The target is a type II toxin-antitoxin system HicB family antitoxin from Planctomycetota, possibly a single domain of it.

Target sequence (residues cited without a prefix): MLAEAGRIASTYSYVVEPSEEAGGYFGRTLELPYVMGDGRTQEACIDSVREATICAIATMLERGESPPEGATSPRSEQVNIRLTAMERLRIDLEARRAGFRSVSDYIRTAALRGTD

Starting antibody Fv (heavy chain H:, light chain L:, each numbered sequentially): VH: EVQLVESGGGLVQPGGSLRLSCAASGLTSDHHQMSWVRQAPGKGLEWVSVFMDNGLTYNADSVKGRFTISRDNSKNTLYLQMNSLRAEDTAVYYCARQSLTVPMEVWGQGTTVTVSS VL: DIQMTQSPSSLSASVGDRVTITCRASQSVSNYLNWYQQKPGKAPKLLIYAASRLQSGVPSRFSGSGSGTDFTLTISSLQPEDFAIYYCQELLRPYRPGTFGPGTKVDIK

Predicted complex (target, then binder):
Amino acid sequence: MLAEAGRIASTYSYVVEPSEEAGGYFGRTLELPYVMGDGRTQEACIDSVREATICAIATMLERGESPPEGATSPRSEQVNIRLTAMERLRIDLEARRAGFRSVSDYIRTAALRGTD
Amino acid sequence: EVQLVESGGGLVQPGGSLRLSCAASGLTSDHHQMSWVRQAPGKGLEWVSVFMDNGLTYNADSVKGRFTISRDNSKNTLYLQMNSLRAEDTAVYYCARQSLTVPMEVWGQGTTVTVSS
Amino acid sequence: DIQMTQSPSSLSASVGDRVTITCRASQSVSNYLNWYQQKPGKAPKLLIYAASRLQSGVPSRFSGSGSGTDFTLTISSLQPEDFAIYYCQELLRPYRPGTFGPGTKVDIK
């Protein structure tokens, strides 16, 4: 169960953002929106949220529930969009503020909010 | 399976203190948080305080400095120490629990606090 | 500080009607929006979380939609047991006390 949960969690996407309330950073799991973690550094926060995610998935598996599909599953589809220079700049800034490493990951995440 | 039972409510004069308890049973998983939510007579819901599994706590501005949330892990019991009570604190106080994946999944039936002269 | 509003404040409807309740946040809460049902004298019950995810044991006639600032709870075919007050709640930062909407009362004709 833990080994399987770990494999599934490795396909998930994690978001880390600064927080005074957490004494450093909050972490969240996109596929399980209310699973969270925290840490004084970004690395500690990622480790915390990953561990919480593994526990959540393991619990789901023990109950016979199906964990959601990981956001980092192989991506075979592409959509192209055109943006103004200001739109691109704003999206770049928002991606960095939200803790995404790439604009593509941010855009995909923002566009898919509220689906499932 | 998971059950929450609140206690400790009652009638108290303004400026007084009460301690509410929320006993949890049937807990089988780690990484959860527990909250107090109140409802004044004829009014809506107001989230008052939260105790997270890592020990961090947060209070709503309306009760900051007056209320203290705490948890006794050995007894699976959440507490709300309410000091300097005011008439506007009169409400039914609910205890609620978030699981690892679902927010406020389980609620207790509430305990009534009346602050009146 | 996030302020939540709901519309309408109350409504009356017949069994079988489609009922729509809206919730608006003063700033984006992404999909961190929950819906609760509260019957008289009872504790609230979670219906929908993360804007659109149906809680276990909740009838499929309930659904949620929206993201950002505007959200909707829909009851596709109102039943007599759906008489209640419905609250939305943002949990953008679940480490902080979240804000509930003021509630929408649904009366069955």

Every structure and effect described here comes from computational prediction rather than measurement.

The first variant combines H:G55→I/H:Q98→W. In CDR-H2, H:G55 has no stable contact with the target, while H:Q98 in CDR-H3 hydrogen-bonds to the backbone of Y34. The variant is a better predicted binder and becomes the best design so far. H:W98 keeps that bond and adds packing against Y34 and M36, and the backbone of H:I55 bonds to D38. The indole plausibly covers this hydrophobic patch better than glutamine does, but the pose also shifts, and neither mutation can be credited alone.

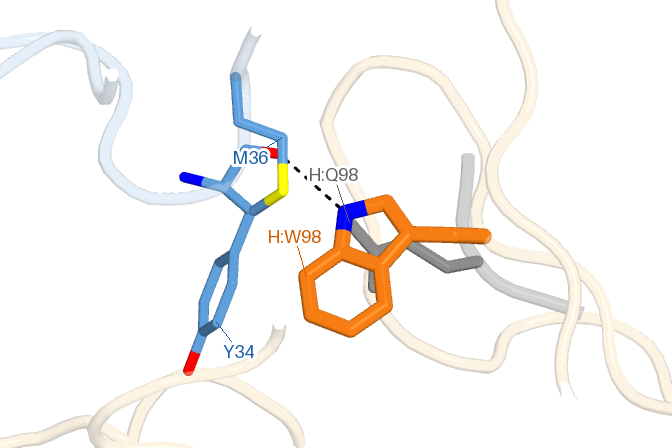
H:Q98→W beside Y34 and M36, with the old side chain in gray, the new one in orange and target residues in blue. Throughout, dashed lines are the polar contacts of just the one model drawn; the discussion ignores those that don't recur across predictions.

In H:Y58→V/L:P94→Y, a CDR-H2 tyrosine that bonds to and packs against E21 is replaced along with a CDR-L3 proline resting on R28 and M36. The pair is predicted to be neutral and is not kept. H:V58 leaves E21 for F26, while L:Y94 extends the proline's contacts to F26 and G27. Broader coverage of this strand may offset the lost hydrogen bond.

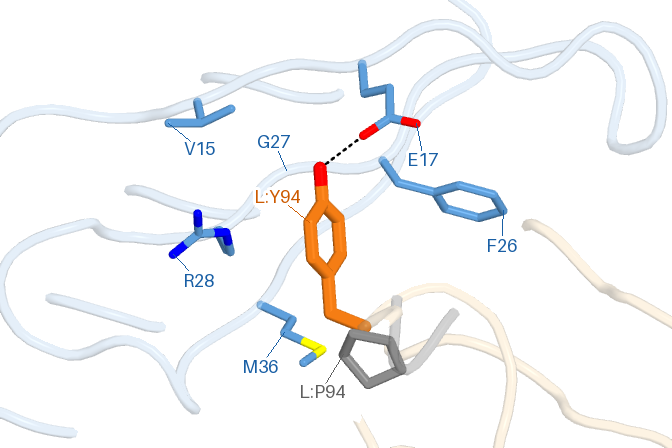
L:P94→Y with V15, E17, F26, G27, R28 and M36.

H:W98→L exchanges the tryptophan lying against Y34 and M36 for a smaller hydrophobic residue. This variant comes out behind in the prediction. Leucine only grazes M36, and a new backbone bond between H:L100 and V35 does not compensate. Hydrophobicity alone seems insufficient here, since leucine lacks both the indole's broad face and its hydrogen-bond donor.

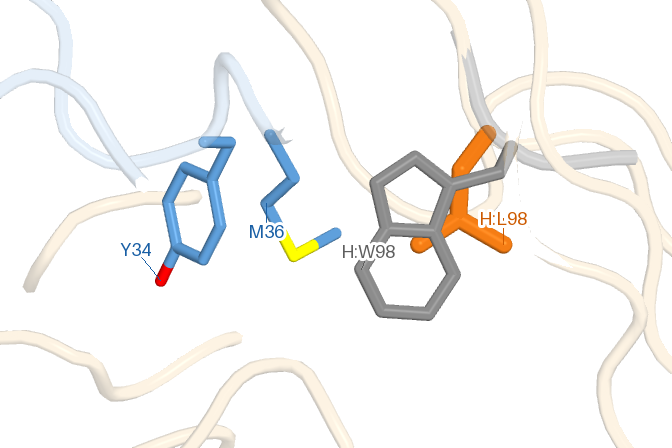
H:W98→L with Y34 and M36.

H:L100→V/L:Y95→G shrinks side chains in both third CDRs. H:L100 packs on the helix at C55 and A56, and L:Y95 bonds to E17 and lies against F26. Predicted binding is essentially unchanged, and the best design so far stands. Valine retains the helix contacts, whereas glycine only brushes F26 and M36. Either both mutations are tolerated or their effects cancel.

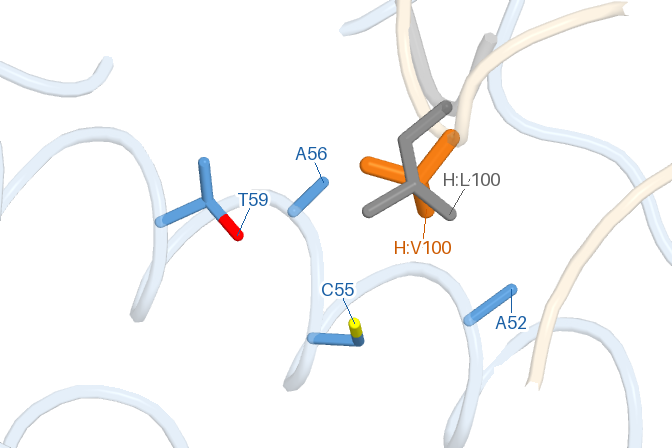
H:L100→V with A52, C55, A56 and T59.

L:Y49→H/L:Y95→R alters a framework tyrosine that packs on Y34, together with the tyrosine beside E17 and F26. The result is a large predicted loss. L:R95 forms a salt bridge with E17 and still meets F26, but L:H49 has no lasting contact, the backbone bond from L:L92 to R28 disappears, and H:D53 approaches the like-charged D38. These changes may outweigh the new ion pair, though the two mutations cannot be separated.

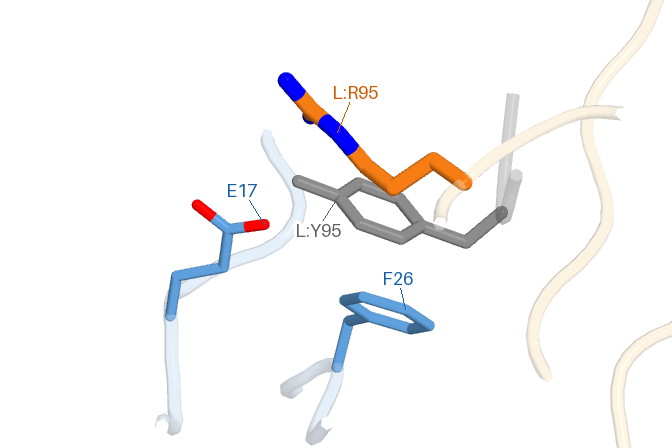
L:Y95→R with E17 and F26.

L:R93→G removes a CDR-L3 arginine that forms a salt bridge with E17. The mutation is predicted to impair binding. Glycine makes no persistent contact, and the neighboring L:L92 again loses its bond to R28. Besides giving up a complementary charge, the loop may become too flexible at this point to hold its backbone in place.

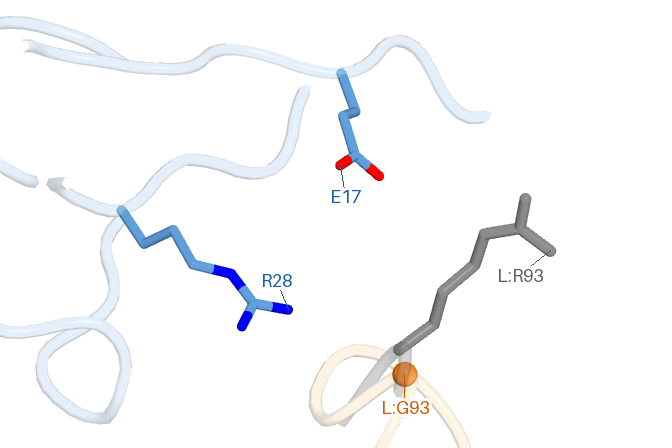
L:R93→G with E17 and R28.

H:T101→V/L:L91→Y changes two residues at the margin of contact: H:T101 in CDR-H3 lies near Y34, V35 and A56, and L:L91 in CDR-L3 near R28 and Y34. The pair comes out ahead in the prediction, and both mutations are carried forward. H:V101 packs on C55 and T59, while L:Y91 packs on M36 and bonds to R28 through its backbone. Exchanging threonine's hydroxyl for a methyl probably suits the largely nonpolar helix face, and tyrosine may fill the space by M36, although their separate shares are unknown.

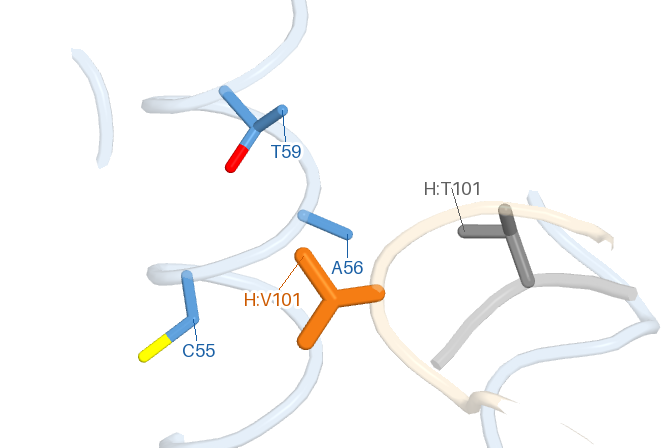
H:T101→V with C55, A56 and T59, the old binder laid onto the new pose.

H:H31→F/L:Y91→L replaces the CDR-H1 histidine that packs on A52 and C55, and reverts the tyrosine that engages R28 and M36. This is a much poorer predicted binder. H:F31 packs on E51 instead, L:L91 meets Y34 without bonding to R28, and H:V101 leaves C55. A nonpolar ring may be a poor partner for the glutamate, but the reversion could equally be responsible.

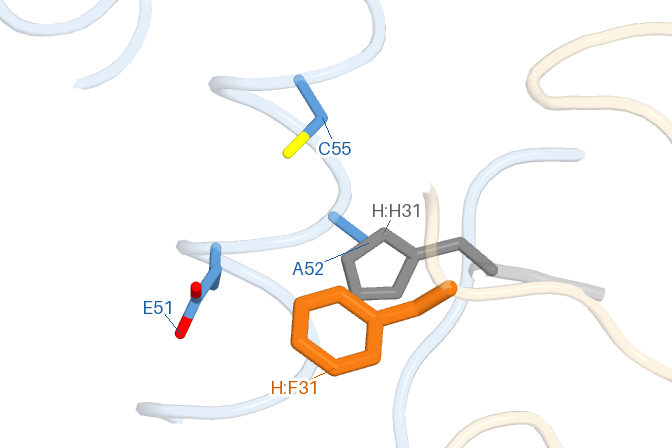
H:H31→F with E51, A52 and C55.

The same reversion appears in L:Y91→L/L:Y95→V, where the second tyrosine bonds to E17 and packs on E17, S19 and F26. The variant falls far behind in the prediction. L:V95 keeps only F26, L:L91 scarcely reaches R28, and H:V101 again loses C55. Two large predicted losses sharing the reversion suggest that L:Y91 helps seat both third CDRs, though neither tests it alone.

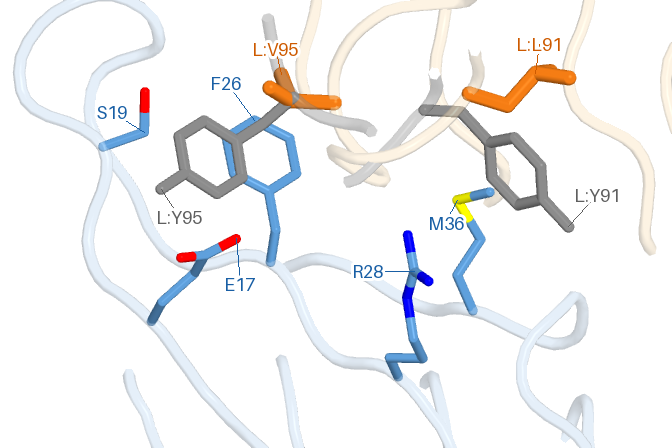
L:Y91→L/L:Y95→V with E17, S19, F26, R28 and M36.

H:D53→L/H:V101→Y involves a CDR-H2 aspartate whose backbone bonds to D38 and the valine on C55 and T59. The combination is predicted to be strongly deleterious. H:L53 preserves the backbone bond, and H:Y101 reaches along the helix to pack on A56, T59 and M60 and bond to R63 and E65. However, H:H31 loses A52 and H:Y58 its bond to E21, so the large ring may gain its contacts by unsettling others.

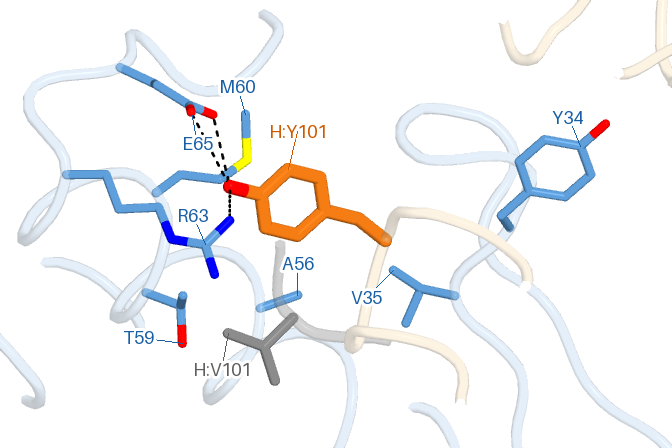
H:V101→Y with Y34, V35, A56, T59, M60, R63 and E65, the old binder laid onto the new pose.

L:S30→T adds a methyl group to a CDR-L1 residue with no regular target contact. The change is predicted to be neutral and is not retained. Threonine likewise stays clear of the target, as might be expected of a conservative exchange outside the interface.

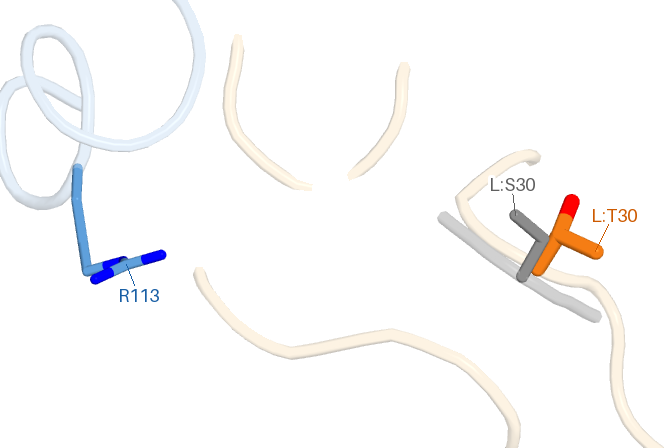
L:S30→T with R113.

In H:I55→R/L:Y32→Q, the original isoleucine packs on R40 and bonds to D38 through its backbone, and the CDR-L1 tyrosine packs on R28 and P33. The pair is predicted to impair binding severely. H:R55 keeps the backbone bond but not the R40 contact, and L:Q32 retains only P33. Repulsion between the arginines and loss of an aromatic face against R28 are both plausible causes.

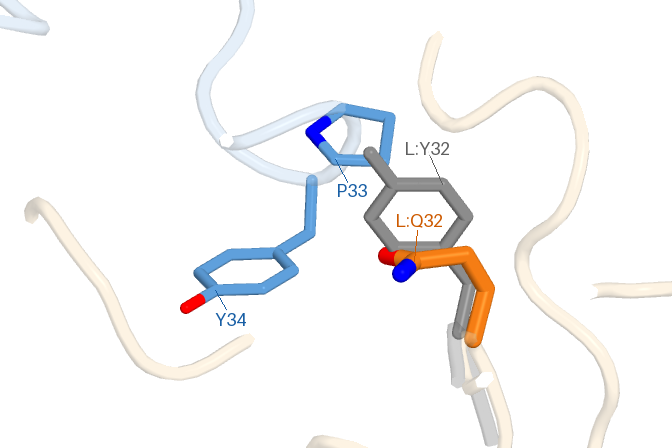
L:Y32→Q with P33 and Y34, the old binder laid onto the new pose.

H:L56→S/L:L92→T makes two leucines polar. H:L56 in CDR-H2 packs across G24, F26, D38, G39 and R40, and both leucines form backbone bonds, H:L56 to D38 and L:L92 to R28. A large predicted loss follows. Those bonds survive and serine adds another to D38, but its packing shrinks to F26. Glycines leave the surface of a sheet exposed, and leucine probably covers it in a way serine cannot, although L:T92 may also contribute.

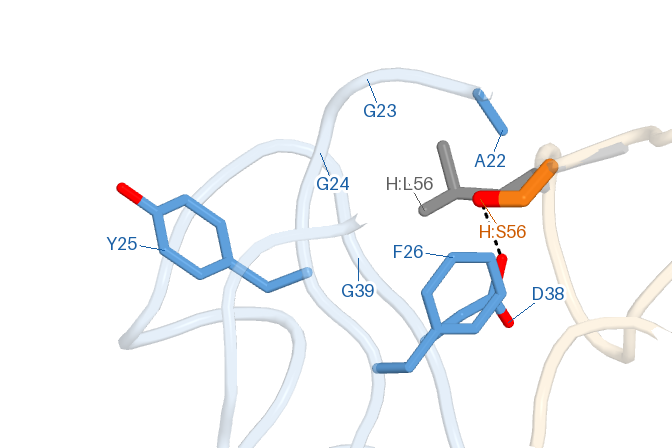
H:L56→S with A22, G23, G24, Y25, F26, D38 and G39.

H:V101→Y next appears alone, replacing the valine against C55 and T59. It yields a far poorer predicted binder. The ring now packs on A52, C55 and A56, while L:Y91 loses its bond to R28 and L:P94 its packing there. Tyrosine is therefore enough for a large predicted loss without H:D53→L, probably because its bulk against the helix displaces contacts elsewhere.

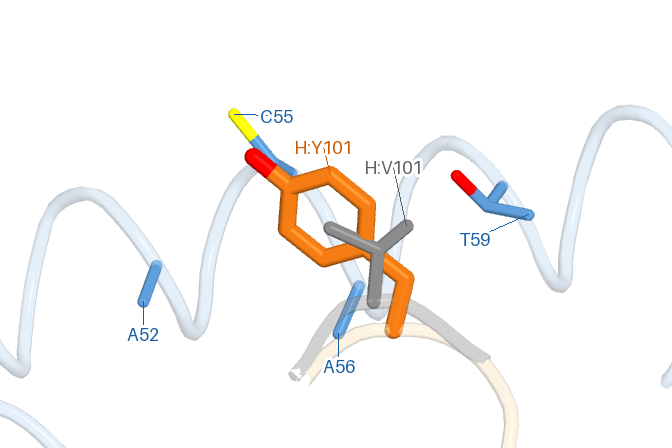
H:V101→Y with A52, C55, A56 and T59.

L:Y32→H puts a smaller, more polar ring in place of the tyrosine on R28 and P33. The mutation is predicted to be strongly deleterious. The complex cannot be modelled with confidence, so contacts offer no explanation, but the result is consistent with the earlier glutamine variant in pointing to a need for the larger ring.

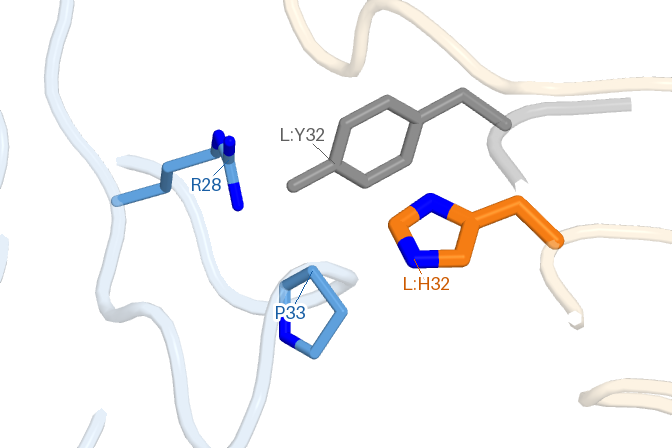
L:Y32→H with R28 and P33.

L:Y95→G, previously paired with H:L100→V, now removes on its own the side chain that contacts E17, S19 and F26. It gives a predicted gain and is carried forward. Glycine hardly meets F26, but L:P94 gains packing on F26 and G27, and H:L100 on V35. Glycine may let the loop settle closer to the strand, an option that arginine and valine would not offer. The earlier neutral result could reflect either the accompanying mutation or the different background.

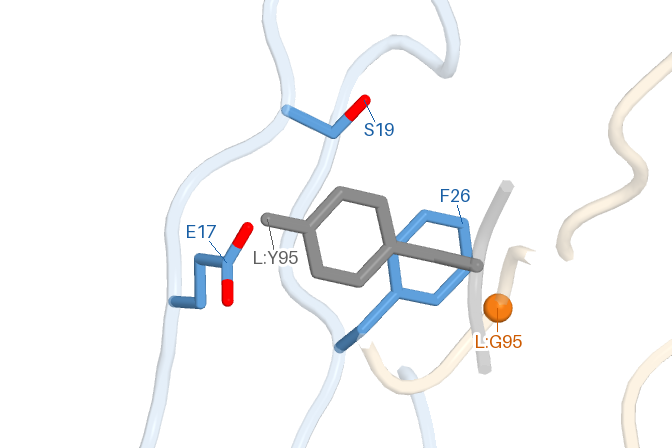
L:Y95→G with E17, S19 and F26.

H:V101→I/L:Y32→M slightly enlarges the valine on C55 and replaces the tyrosine on R28 and P33 with a flexible side chain. The variant comes out far behind in the prediction. H:I101 adds A52 to its contacts, though H:L100 loses that residue, and L:M32 keeps P33 but not R28. The other replacements of L:Y32 make it the likelier cause, but crowding by isoleucine cannot be excluded.

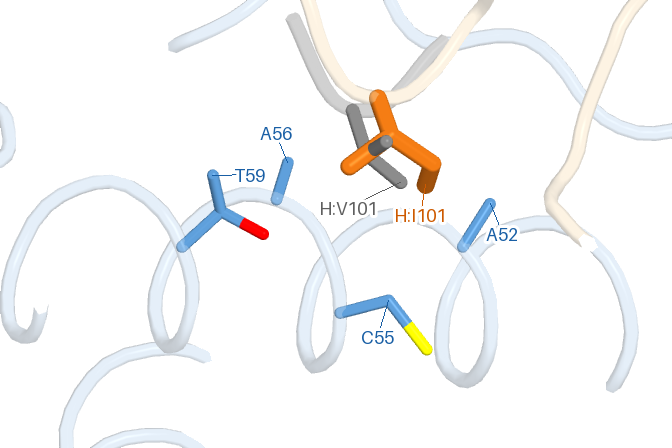
H:V101→I with A52, C55, A56 and T59.

The best design overall carries H:G55→I/H:Q98→W/H:T101→V/L:L91→Y/L:Y95→G. It is a much better predicted binder than the starting antibody, and its interface is modelled with confidence.

Final sequence: VH: EVQLVESGGGLVQPGGSLRLSCAASGLTSDHHQMSWVRQAPGKGLEWVSVFMDNILTYNADSVKGRFTISRDNSKNTLYLQMNSLRAEDTAVYYCARWSLVVPMEVWGQGTTVTVSS VL: DIQMTQSPSSLSASVGDRVTITCRASQSVSNYLNWYQQKPGKAPKLLIYAASRLQSGVPSRFSGSGSGTDFTLTISSLQPEDFAIYYCQEYLRPGRPGTFGPGTKVDIK

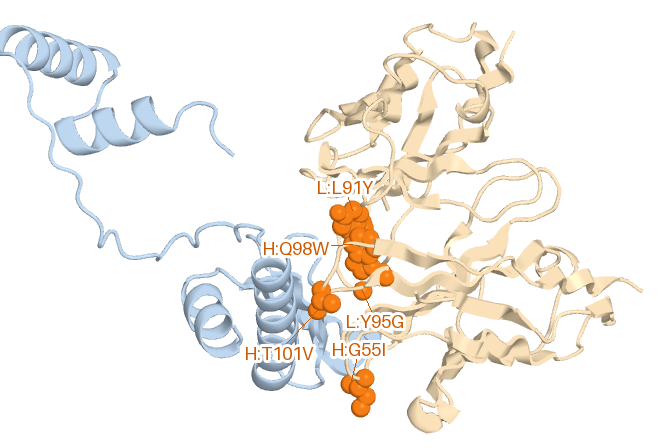
The whole final complex, with the target in pale blue, the binder in pale orange and the side chains that differ from the start as orange spheres.

Against this target, the predictions favor close nonpolar packing held in register by backbone hydrogen bonds, from H:D53 through H:L56 to D38 and from L:Y91 and L:L92 to R28. The loop at P33 and Y34 suits large aromatics, with H:W98 on Y34 and L:Y32 spanning P33 and R28. Tyrosine also appears preferable at L:91, and leucine at H:56 over G24, F26 and G39, though this evidence comes only from paired mutations. The helix around C55 suits a compact hydrophobic residue such as H:V101, alongside H:H31 and H:L100. In CDR-L3, the predictions favor keeping L:R93, which can pair with E17, and placing glycine at L:95, where it seems to let L:P94 lie against the strand.

They disfavor tyrosine at H:101, smaller substitutes for H:W98 or L:Y32, and glycine at L:93. Variants that gain a salt bridge or side-chain hydrogen bond while losing established packing or backbone bonds also tend to be poorer predicted binders.